Target, mAFB alternative from Neisseria (possibly a single domain of it): MSLTVDGEMAGGNRPPKSITSNSKADASTQPSLQAQLIGEQISSGHAYNKHVIRQQEFTDLNINSPADFARHIENIVSHPTNMKELPRGRTAYWDDKTGTIVIRDKNSDDGGTAFRPTSGKKYYDDL

Starting binder, a 65-residue minibinder: QTLAELLYDYSLELGSYKEEEIAKKFEKYLSKKDTKIAMKIMEEEHDPKEAGKKVEKKLGIKIKQ

The predicted pose of the binder on its target:
Amino acid sequence: MSLTVDGEMAGGNRPPKSITSNSKADASTQPSLQAQLIGEQISSGHAYNKHVIRQQEFTDLNINSPADFARHIENIVSHPTNMKELPRGRTAYWDDKTGTIVIRDKNSDDGGTAFRPTSGKKYYDDL
Amino acid sequence: QTLAELLYDYSLELGSYKEEEIAKKFEKYLSKKDTKIAMKIMEEEHDPKEAGKKVEKKLGIKIKQ
């Protein structure tokens, strides 16, 4: 299945874009859907239990559920203050507003992590 | 993969893998005893750089890139 099919079939009819819209087609996924899927994957993995529940890093932002965490991550991935590529195919997204870093790791079982580093933006800059 | 990279990645990957799989990665560099110590520190400290400092202090080692 071509990763560009839903984008090129705009003429005349409403082409069946849904065929290629799932998360396993990362390169062809529309940016907003990709950010949503990244948020859902990371928030359903280890980061929620470690950073939201055990470490209580996000209580001041009213992030109290996996759904809240997913939306927070989605927003950052959609509109990062900064972003850069990291070794082993990872991507870091930084959000100045909340001091949150999202690290997407396509090769991990749960998609990566998100947390608020103690050193703030310096953590991101030093990556 | 260096030990420093492994310490960083373990903090990111805690919960992504079974504990035994993570321990095997550390055991390329550390004893089983020291691996358990390092993994507990990484579980308790959310910031990977702070966790690395605590591991160095607890084990009496220097971790270089």

The site took in the target's helical residues H46, K50, H51, R54, Q55 and Y123, strand residues R90, I103, G112, T113 and F115, and loop residues E57, R88, D105, S108–D110 and R116–T118. Every structure and binding effect described here was computed, not measured. Each round changed the parent, the best design up to then, and swaps always refer to binder residues.

Round 1 tried D9→E/L12→P/L14→D in the first helix and the following loop. The starting binder had no reliable pose, so the old residues had no assignable partners. The swaps were predicted to leave a weaker binder, again without a settled pose. Proline may have disrupted the helix, but no contacts were available to explain the result.

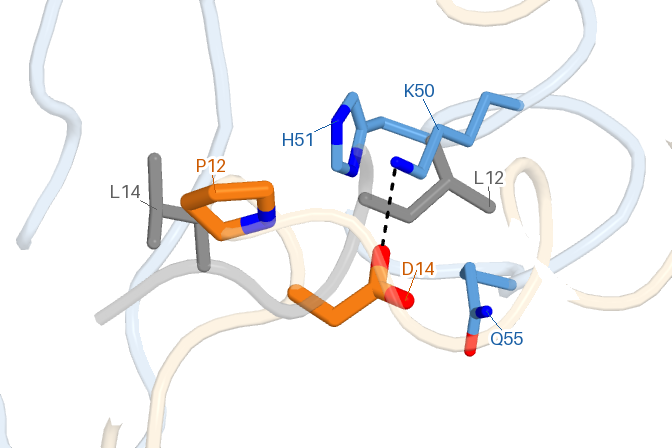
L12→P and L14→D near target K50, H51 and Q55, with the old binder overlaid on the new pose, old side chains gray, new ones orange and target residues blue. Dashes in these pictures mark polar contacts in a single prediction; the text counts only contacts that most of the models share.

Round 2 made H46→P in the loop after the binder's third helix, where the histidine had no known partner. Predicted binding went down. The pose remained uncertain, leaving the cause open.

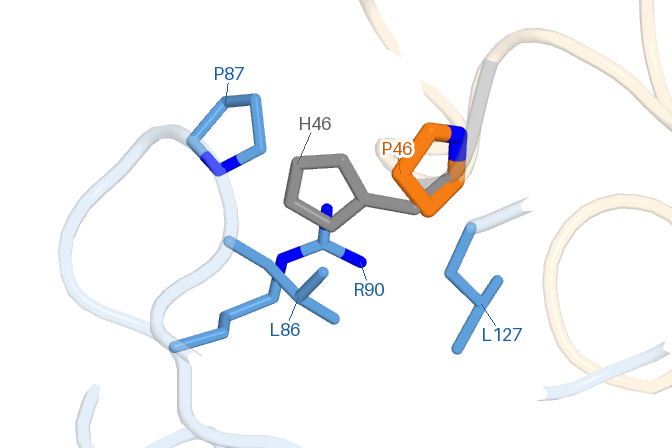
H46→P near target L86, P87, R90 and L127, with the old binder overlaid on the new pose.

Round 3 combined E44→D/E45→D/D47→E, at the end of that helix and in the same loop, all without defined contacts. Modelled association was disfavored relative to the parent. The swaps kept the charges and altered only reach, but no dependable pose showed why that mattered.

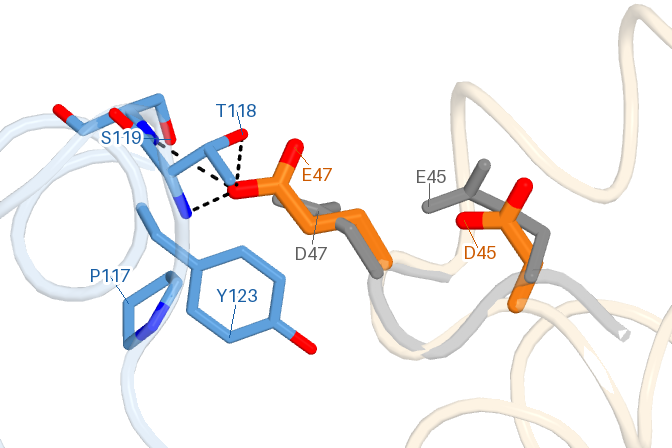
D47→E and E45→D, with target P117, T118, S119 and Y123.

Round 4 tested Y17→N in the loop after the first helix, where the tyrosine likewise had no assigned partner. Computed binding was down against the parent. There was still no trustworthy interface to interpret.

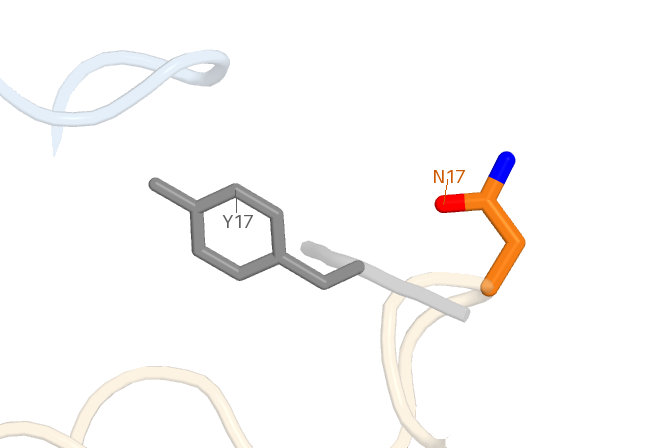
Y17→N, with the old binder overlaid on the new pose and no target residue close enough to draw.

Round 5 paired E13→G/I22→V, in that loop and the second helix, neither with established contacts. The pair yielded a much tighter predicted binder and became the parent. A defined pose emerged, with G13 grazing target H46, S108 and D110, and V22 making no lasting contact. Glycine may have eased the turn or removed an acid from beside target D110, though the swaps were never separated.

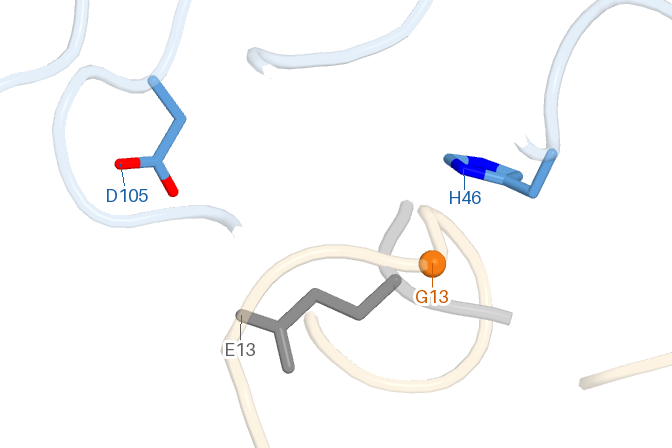
E13→G, with target H46 and D105.

Round 6 returned to H46→P. The binder's histidine now rested against target Q55 and E57 and hydrogen-bonded to the backbone of target R116. Predicted binding was greatly diminished, and the pose became unreliable. Proline cannot donate a hydrogen bond and restricts the backbone, and either could have unseated the loop.

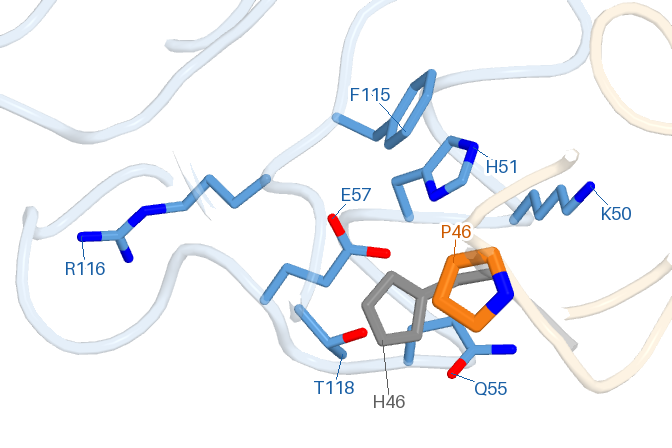
H46→P, with target Q55, E57, F115 and R116.

Round 7 took D47→E alone. The aspartate lay against target P117 and T118, hydrogen-bonding to the latter's backbone. The swap was expected to leave a far weaker binder, and no firm pose survived. The extra methylene perhaps misplaced the carboxylate in this particular parent.

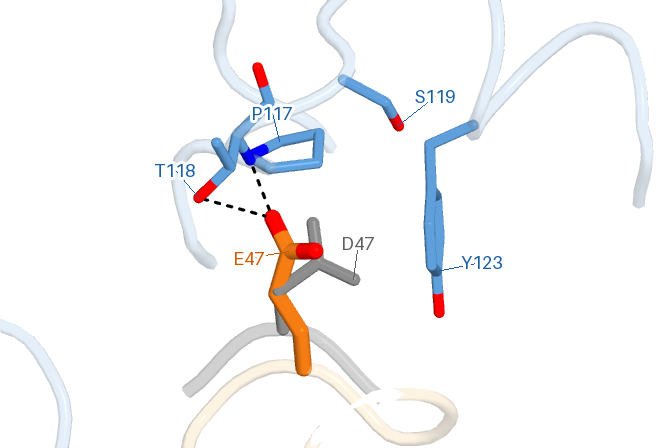
D47→E, with target P117, T118, S119 and Y123.

Round 8 brought together Y17→N/H46→P/G52→I. Binder Y17 and G52, the latter in the fourth helix, had no persistent contacts, while the histidine held target Q55, E57 and R116. Computed binding fell sharply. N17 made a backbone hydrogen bond to target D109 and I52 stayed off the interface, but P46 kept only Q55, and binder D47 stopped packing against target P117 and T118. Proline was the likeliest cause, having done similar damage alone.

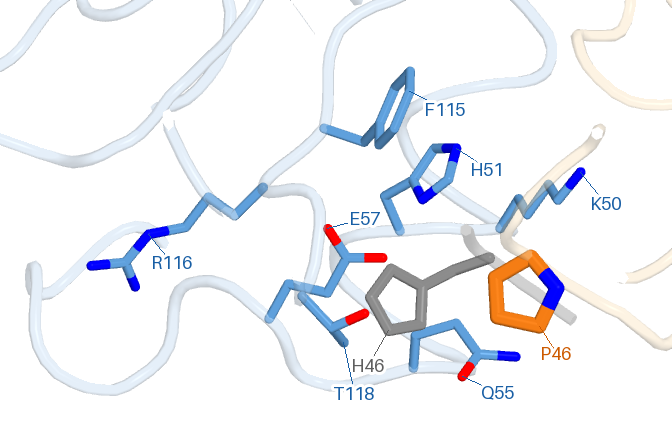
H46→P, with target Q55, E57, R116 and T118.

Round 9 tried Y8→V/Y17→N/D47→E. Neither Y8, in the first helix, nor Y17 touched the target consistently, and D47 sat on target P117 and T118. Predicted association was favored over the parent, and all three swaps were carried forward. V8 stayed out of contact, N17 engaged target D109 and hydrogen-bonded to D110, and E47 bonded to both backbone and side chain of target T118. Binder L12 and G15 gained backbone bonds to target T113, S108 and D109, while some packing on target I103, Q55 and F115 was lost. Since Y17→N and D47→E had each lost alone in earlier parents, the gain probably depended on context.

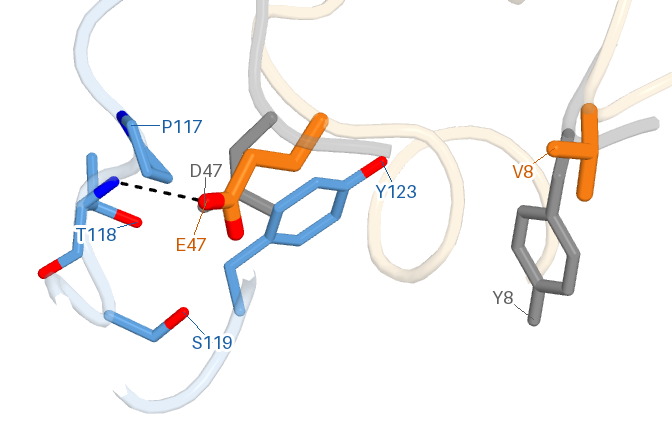
D47→E and Y8→V, with target P117, T118, S119 and Y123.

Round 10 made D9→N/E44→R. Binder D9 formed salt bridges with target R88 and R90, and the backbone of E44 bonded to target Q55. Modelled binding was far below the parent's, with no credible pose. Neutralizing D9 would forfeit its salt bridges, and R44 might be repelled near target K50 and R54, so either swap could have been responsible.

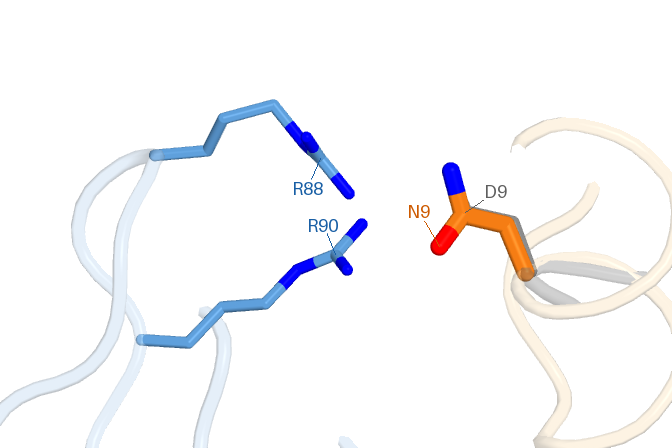
D9→N with target R88 and R90, the variant overlaid on the parent's pose.

Round 11 put H46→P into this parent, whose histidine hydrogen-bonded to target E57 and the R116 backbone and lay against E57 and T118. It yielded a looser predicted binder. P46 only brushed target K50 and Q55, and backbone bonds from binder E43 and E45 to target K50, and from L12 to target T113, disappeared. Losing the donor apparently loosened more than one position.

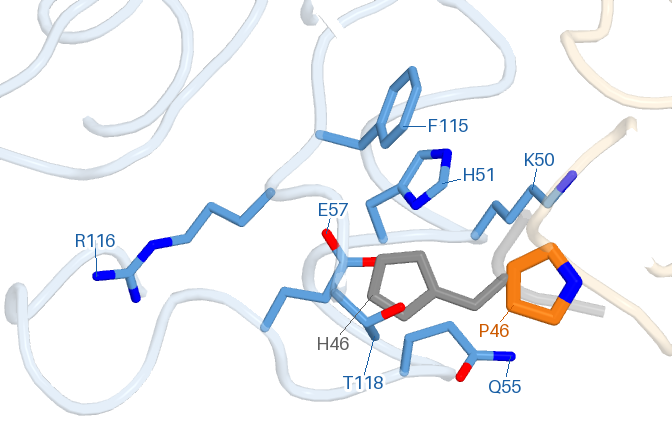
H46→P, with target K50, Q55, E57 and R116.

Round 12 examined E47→N, where the glutamate leaned on target P117 and hydrogen-bonded to T118. Computed binding was strongly diminished. N47 scarcely reached T118, and binder E43 and E44 lost their links to target K50, R54 and Q55. A shorter, neutral amide probably anchored the loop less well, although length alone seemed an incomplete explanation, since aspartate had reached T118 earlier.

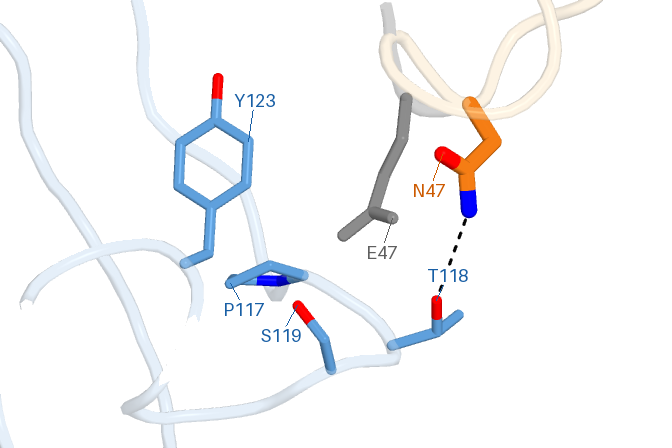
E47→N, with target P117, T118, S119 and Y123.

Round 13 tested H46→K, replacing the histidine that contacted target E57, R116 and T118. The swap was predicted to leave a much stronger binder, which became the parent. K46 kept the bond to the R116 backbone, packed against Q55 and E57, and formed a salt bridge with E57. Binder E47 gained packing on target F115, though E43 lost its salt bridge to target R54. Lysine likely suited the spot by remaining a donor while bringing a full positive charge to the acid.

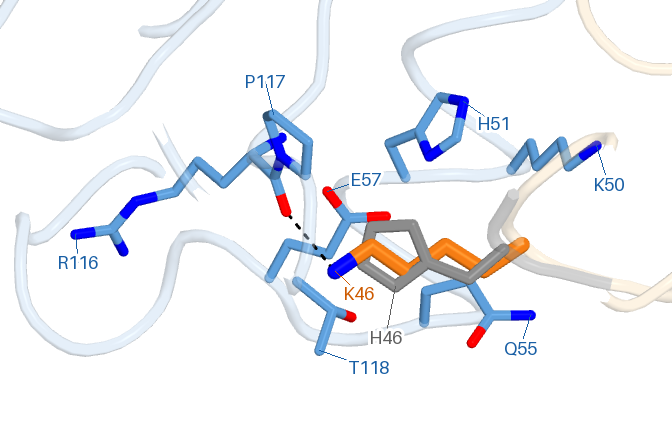
H46→K, with target Q55, E57, R116 and T118.

Round 14 combined L12→I/E45→D. Binder L12 lay on target F115 with a backbone bond to target H46, and the E45 backbone bonded to target K50. Predicted binding dropped steeply. D45 kept its bond, but I12 shifted to target R90, I103 and T113, while binder L14 lost packing on target R90 and G112, and S11 its bond to target K50. New contacts from binder D9, M42 and K46 evidently did not compensate. Isoleucine's branching near the backbone may have displaced the helix end, but neither swap was isolated.

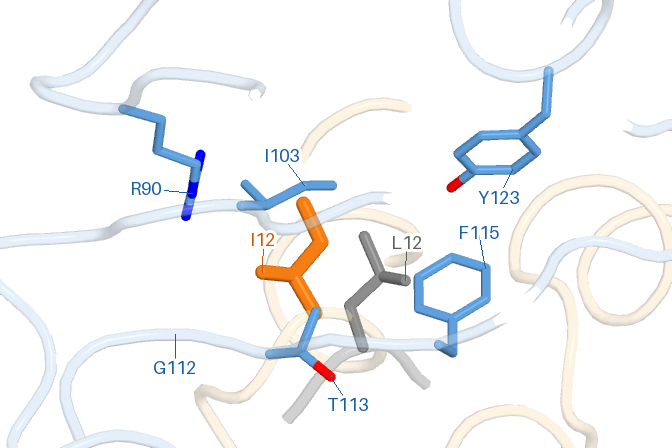
L12→I, with target R90, I103, T113 and F115.

Round 15 tried E45→P, at a residue that held target K50 through its backbone. Modelled association was disfavored relative to the parent. P45 retained that bond, but binder E43 lost its own to K50, and N17 let go of target D110. The ring may have strained the loop, or the lost acid may have mattered near K50.

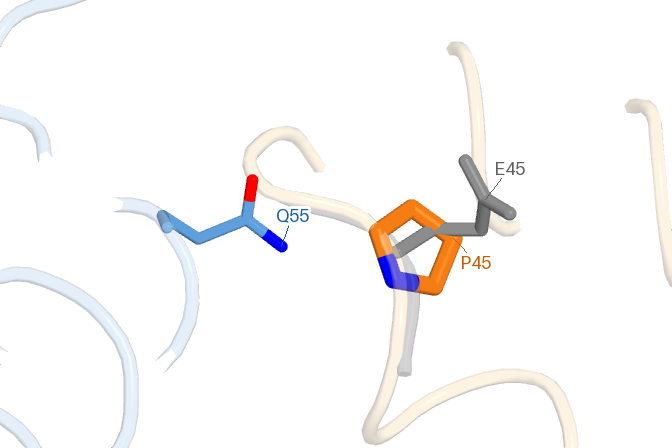
E45→P, with target Q55.

Round 16 made L12→M/L14→K. Binder L12 contacted target H46 and F115, and L14 nestled against target R90, G112 and T113. Expected binding was well down, and the pose was no longer dependable. Lysine would put a positive charge beside R90 and methionine might fit F115 less snugly, but their shares could not be separated.

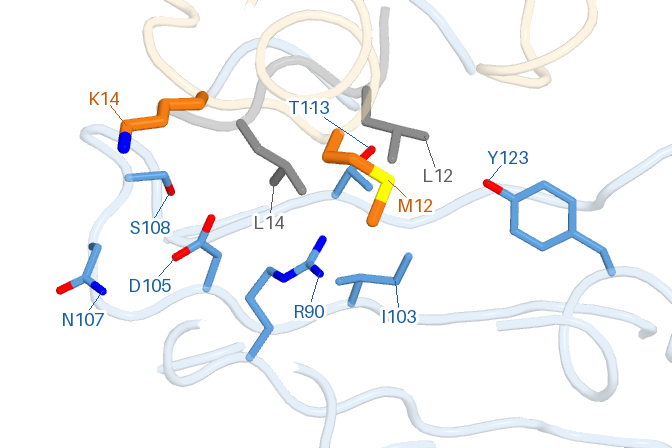
L12→M and L14→K, with target R90, I103, D105 and T113.

The best design came from round 13. It carried Y8→V/E13→G/Y17→N/I22→V/H46→K/D47→E and had a confidently modelled interface, with predicted binding far above the starting binder's.

Its sequence: QTLAELLVDYSLGLGSNKEEEVAKKFEKYLSKKDTKIAMKIMEEEKEPKEAGKKVEKKLGIKIKQ

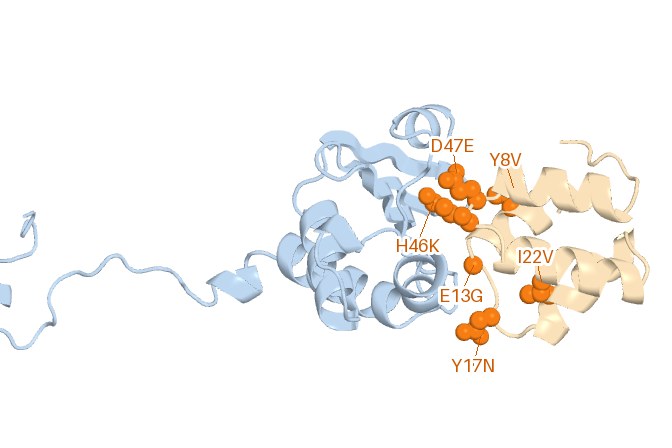
The final complex, with the target pale blue, the binder pale orange and side chains changed from the start as orange spheres.

The predictions favored two anchoring stretches on the binder. In the first, they favored an acid at position 9 for target R88 and R90, leucine at 12 for target F115, and leucine at 14 for target R90, G112 and T113. Glycine at 13 and asparagine at 17 accompanied a loop that met target S108–D110. These preferences rested largely on combined swaps.

In the second, the backbone of binder residues 43–45 bonded to target K50 and Q55. The clearest preference was for a long, positive donor at 46, reaching target E57 and the R116 backbone. Glutamate at 47 served target F115, P117 and T118, but was favored only alongside V8 and N17. The predictions argued against proline at 45 or 46 and asparagine at 47 and, less directly, against neutralizing D9, replacing L12 or putting a charge at 14.